Interviewer: What is the target, and where does the binder sit?

Designer: It is a Burkholderiales protein containing a copper/zinc superoxide dismutase domain, and the sequence may cover just one domain. The binder, a 117-residue nanobody, is modelled against strands and adjoining loops where valines lie among charged and polar residues. Every structure and binding outcome here is computed rather than measured.

Interviewer: The target sequence is: MPDAESAVAVLRTADGREAGKVTLVEVPSGVRLVVEATGLTPGQHGFHIHTNGACEAAPDATTGKSVAFGAAGGHFDPHATKHHGAPGDAPTHSHAGELPNLVADANGRATLQYVNAHVTLAPGPGSVAGRSLIVHADPDDYTTNPAGNSGPRVLCGRIEVAGAK

The starting nanobody is: EVQLVESGGGLVQPGGSLTLSCAASGFTSSIMFRAWYRQAPGKKRELVAYIFFDGLIDYMKSVKGRFTISRDNAKNSVYLQMNSLRAEDTAVYYCAALTWTSIPHYWGQGTLVTVSS

Numbering runs sequentially along each chain, without an antibody scheme. Each trial alters the best nanobody so far, called the template. Which direction does binding move with Ile103Arg?

Designer: Downward, by prediction, so the template stays. Ile103, in the CDR3 loop, lies against the target's Ala7, Val8 and Ala162. With arginine, no reliable binding pose emerges. A long, charged side chain probably suits this small nonpolar patch poorly.

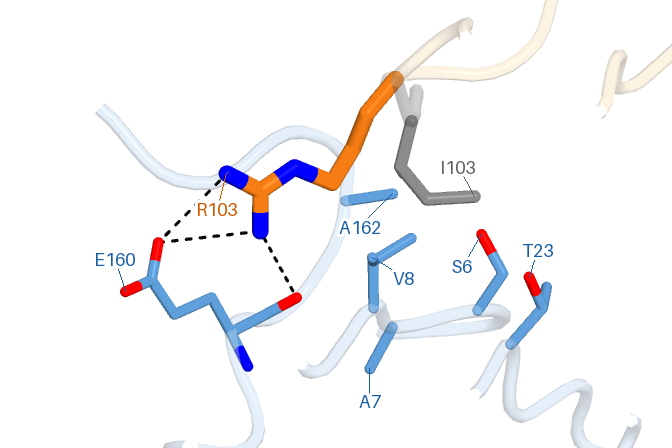
Ile103Arg is shown with the old side chain gray, the new one orange, and target residues including Ala7, Val8 and Ala162 blue. Each close-up shows one of several predicted models, with close polar atoms joined by dashes; the text follows the consensus of the predictions, so the two can differ.

Interviewer: Does the Leu98Val variant bind less or more avidly than the template?

Designer: Far less avidly, the prediction says. Leu98 in CDR3 only grazes the target's Ser6, Thr23 and Val25, yet the variant cannot be placed with confidence. The shorter, branched valine may fall short of the surface or reshape the base of the loop.

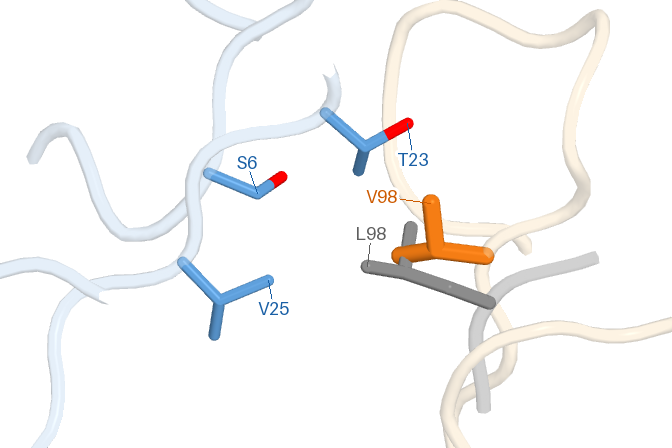
Leu98Val is shown beside target Ser6, Thr23 and Val25.

Interviewer: Will the target be bound less tightly after Tyr59Arg?

Designer: Yes, far less tightly, as computed. Tyr59 in CDR2 just brushes the target's Pro28, and arginine leaves the pose uncertain. So light a contact does not explain so large a drop.

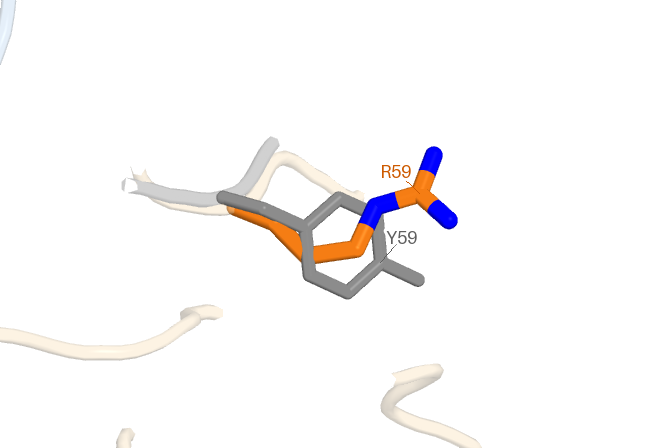
The Tyr59Arg variant is laid onto the template's pose, with no target residue near enough to draw.

Interviewer: Does Ser30Gly undermine what the template already does well?

Designer: No, it is predicted to build on it, and the variant becomes the template. Neither serine nor glycine at this CDR1 position keeps a steady contact with the target, so contacts offer no explanation. Glycine might let the loop adopt a more favorable backbone shape.

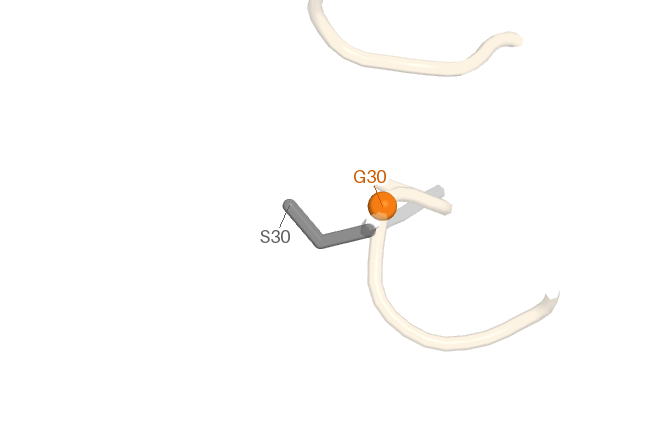
Ser30Gly is shown with no target residue within drawing range.

Interviewer: Which way does binding move with Tyr59Phe?

Designer: Predicted binding stays about flat, and the template keeps tyrosine. Both rings lightly touch the target's Pro28. Taken with the arginine result, this suggests that the hydroxyl is dispensable, while an aromatic or uncharged side chain matters.

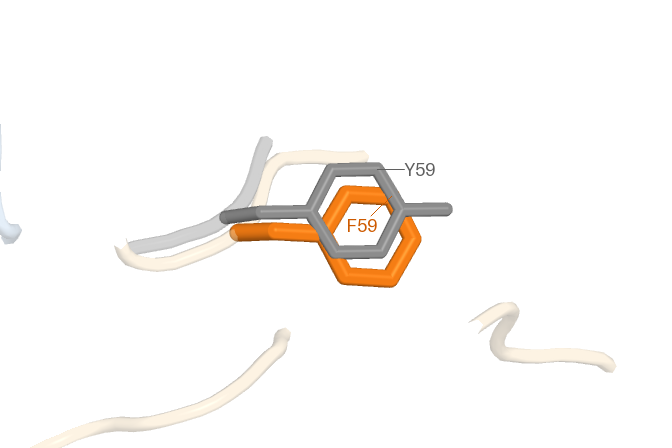
Tyr59Phe is shown with no target residue close enough to include.

Interviewer: Is the Phe33Trp variant a less or more avid binder?

Designer: Much less avid in the prediction, so phenylalanine stays. Phe33 in CDR1 rests on the target's Val25, whereas the tryptophan variant finds no convincing pose. Both are aromatic, so the double ring may simply be too bulky.

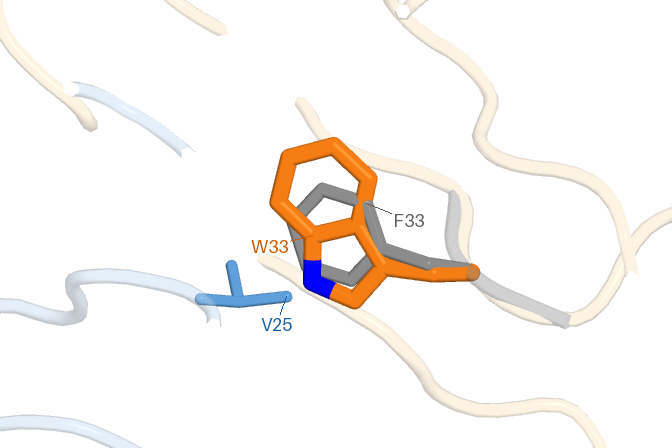
Phe33Trp is overlaid on the template's pose beside target Val25.

Interviewer: Will the target be held less tightly after Asp54Ile?

Designer: Yes, the expected hold is far weaker. Asp54 in CDR2 forms a salt bridge with the target's Arg32. Isoleucine cannot pair with that charge, and the variant's placement is unresolved. The charge pair probably helps anchor the loop.

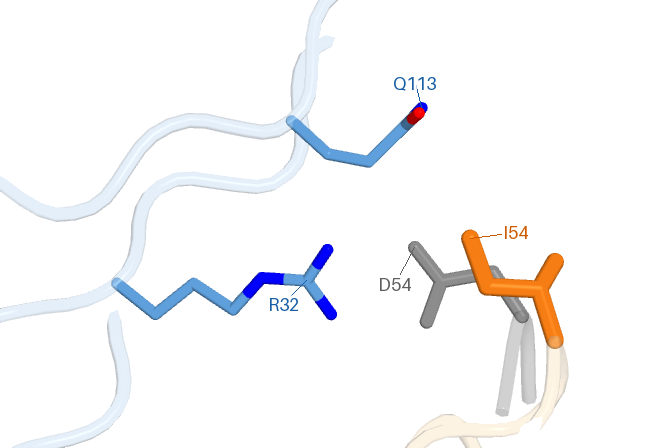
Asp54Ile is laid onto the template's pose near target Arg32 and Gln113.

Interviewer: Does Tyr50Met undermine the template's binding?

Designer: Yes, severely, according to the prediction. In the template, Tyr50 of CDR2 sits against the target's Val27 and Pro28. Methionine yields no dependable pose. Although hydrophobic, its flexible chain is probably a poor replacement for a broad, rigid ring.

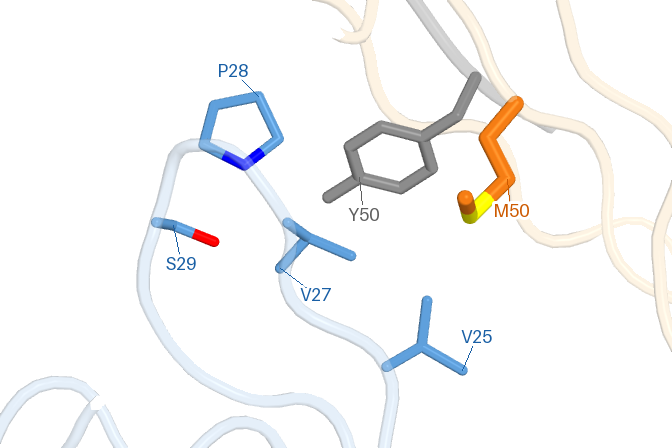
Tyr50Met is shown with target Val25, Val27, Pro28 and Ser29.

Interviewer: Which direction does binding move with Met32Phe and Phe33Tyr together?

Designer: Sharply downward, as modelled, and neither is kept. In CDR1, Met32 contacts the target's Thr23 and Val34, while Phe33 covers its Val25. The variant has no trustworthy pose. A rigid ring at 32 could crowd the surface, or a hydroxyl at 33 could be buried without a partner, but this trial cannot separate the two.

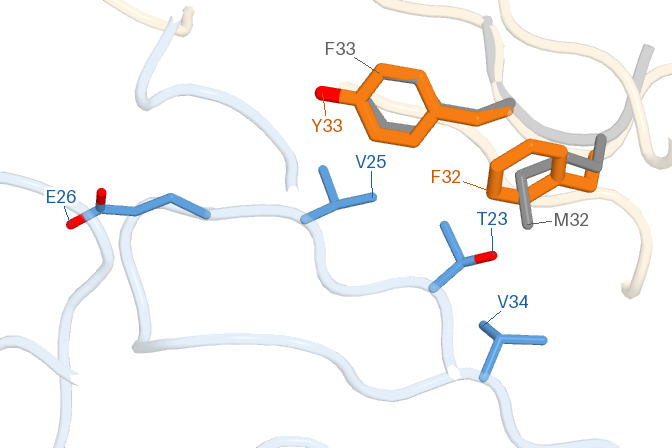
Met32Phe and Phe33Tyr are overlaid on the template's pose with target Thr23, Val25, Glu26 and Val34.

Interviewer: Does a variant with Tyr50Met and His105Lys bind less or more avidly?

Designer: Far less avidly, by prediction, so the template stands. Tyr50 meets the target's Val27 and Pro28, while His105 in CDR3 lies against its Glu5 and Ser6 and hydrogen-bonds to that serine. With both replaced, the pose is uncertain. Tyr50Met alone already causes a large predicted loss, so the lysine's own effect is unknown.

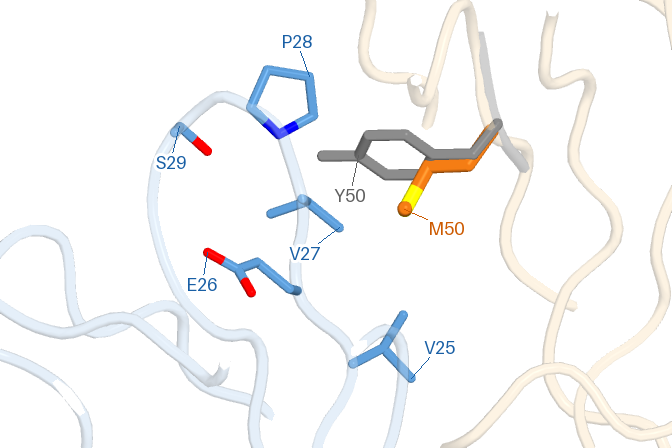
Tyr50Met in the double variant is laid onto the template's pose near target residues including Val27 and Pro28.

Interviewer: Will the target be bound less tightly after Met32Leu with Pro104Gly?

Designer: No, more tightly in the prediction, and both enter the template. Leu32 keeps methionine's contacts with the target's Thr23 and Val34. In CDR3, Pro104 presses on the target's Asp3 and Ala162, whereas Gly104 only skims its Ser6 and Ala162. The binder's Ile103 also loses contact with target Val8. Leucine may fit more snugly, or glycine may let CDR3 relax, but neither can take the credit alone.

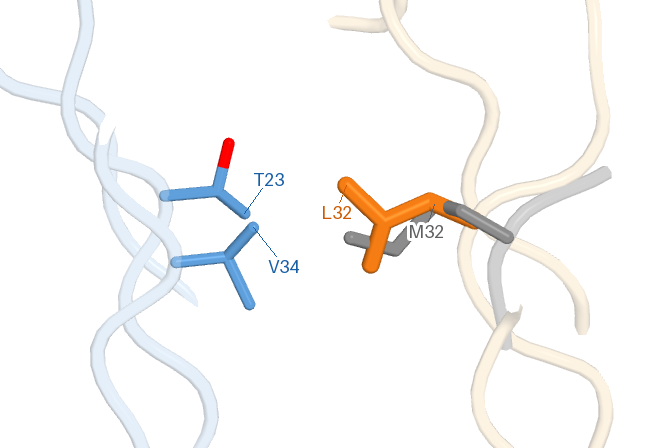
Met32Leu is shown beside target Thr23 and Val34.

Interviewer: Does Phe52Trp undermine what this template does well?

Designer: Yes, predicted binding weakens, so phenylalanine remains. Either ring at this CDR2 position reaches the target's Val25, Arg32 and Val34, but the neighbors suffer. The binder's Phe53 loses target Val34, and target Arg32 loses both its salt bridge to Asp54 and its contact with Leu56. The larger ring seems to keep its own partners while displacing the rest of the loop.

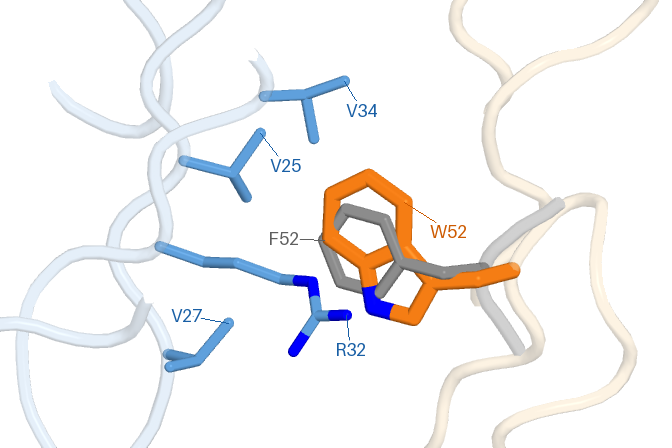
Phe52Trp is shown with target Val25, Val27, Arg32 and Val34.

Interviewer: Where does binding go with Phe53Leu?

Designer: Steeply downward, as computed. Phe53 in CDR2 leans on the target's Val34 and Gln113, while leucine makes no lasting contact. The binder's Leu56 also comes away from target Arg32. Being hydrophobic is apparently not enough here without the ring's reach and flat face.

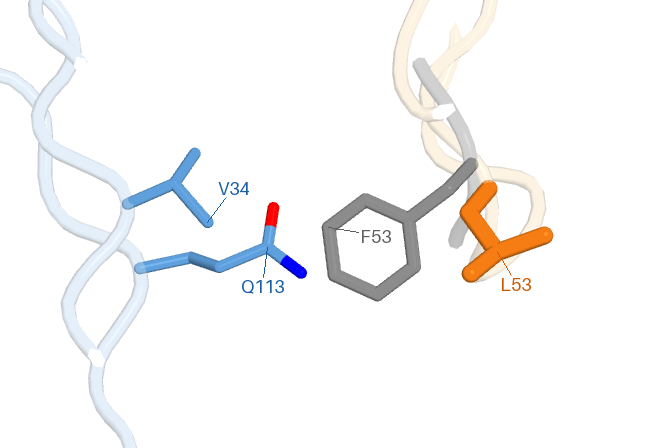
Phe53Leu is shown beside target Val34 and Gln113.

Interviewer: Does the nanobody bind less or more avidly with Arg34Ser?

Designer: More avidly, the prediction says, and this becomes the template. Neither side chain at this CDR1 position touches the target consistently, so direct contacts do not account for the gain. Removing a bulky, charged residue might help the neighboring loops settle.

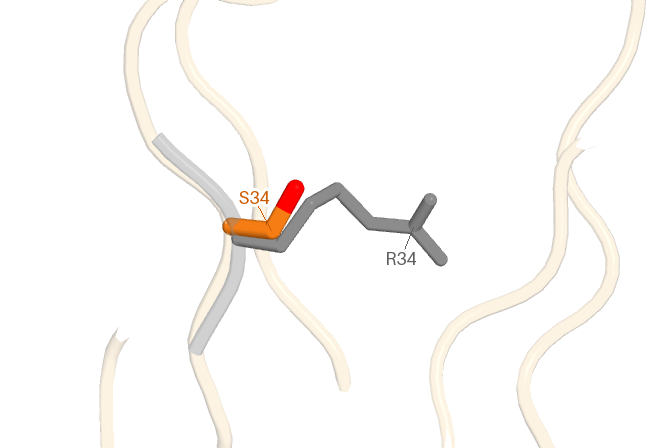
The binder's Arg34Ser is shown with no target residue near enough to draw.

Interviewer: Will the target be bound less tightly after Trp100Gln?

Designer: Yes, less tightly, as modelled, so tryptophan stays. Trp100 in CDR3 makes a backbone hydrogen bond to the target's Lys21 and lies across its Val34 and Glu36. Glutamine keeps only the hydrogen bond. Elsewhere, the binder's Trp107 gains contact with target Glu5, while Phe52 loses the contact it has in this template with target Val27. The large ring probably supplies packing that glutamine cannot.

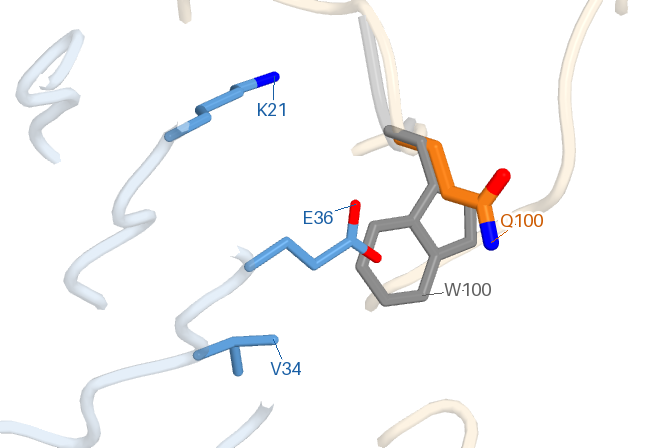
Trp100Gln is shown with target Lys21, Val34 and Glu36.

Interviewer: Which design is best overall?

Designer: The one carrying Ser30Gly, Met32Leu, Arg34Ser and Pro104Gly. It is predicted to bind far better than the start, with moderate confidence in its interface.

Its sequence is: EVQLVESGGGLVQPGGSLTLSCAASGFTSGILFSAWYRQAPGKKRELVAYIFFDGLIDYMKSVKGRFTISRDNAKNSVYLQMNSLRAEDTAVYYCAALTWTSIGHYWGQGTLVTVSS

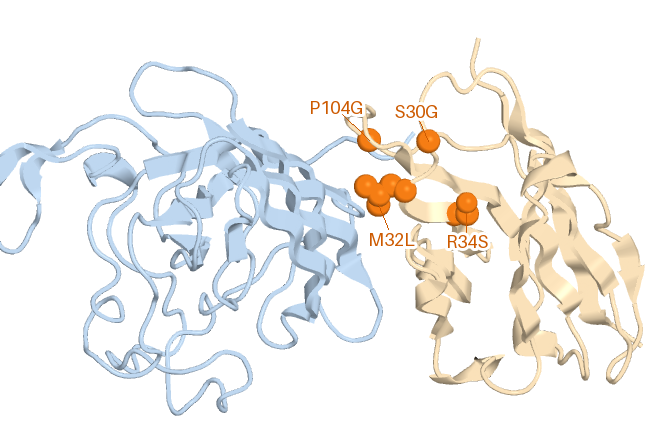
The whole final complex is shown with the target pale blue, the binder pale orange, and side chains that differ from the start as orange spheres.

Interviewer: What does this target want from a binder?

Designer: The predictions favor aromatic rings over its valines: the binder's Phe33 on Val25, Tyr50 on Val27, Phe53 and Trp100 on Val34, and Phe52 across all three. Leucine suits binder positions 32 and 98. Around this core, they favor an acidic Asp54 facing target Arg32. The modelled interface also pairs the binder's Arg45 with target Glu5 and His105 with target Ser6, though no trial isolates either.

They also favor small residues where the binder makes little or no contact: Gly30, Ser34 and, alongside Leu32, Gly104. They disfavor arginine at binder positions 59 and 103, enlarging 33 or 52 to tryptophan, shortening 98 to valine, trading the charge at 54 for a hydrophobe, and giving up the rings at 50, 53 or 100.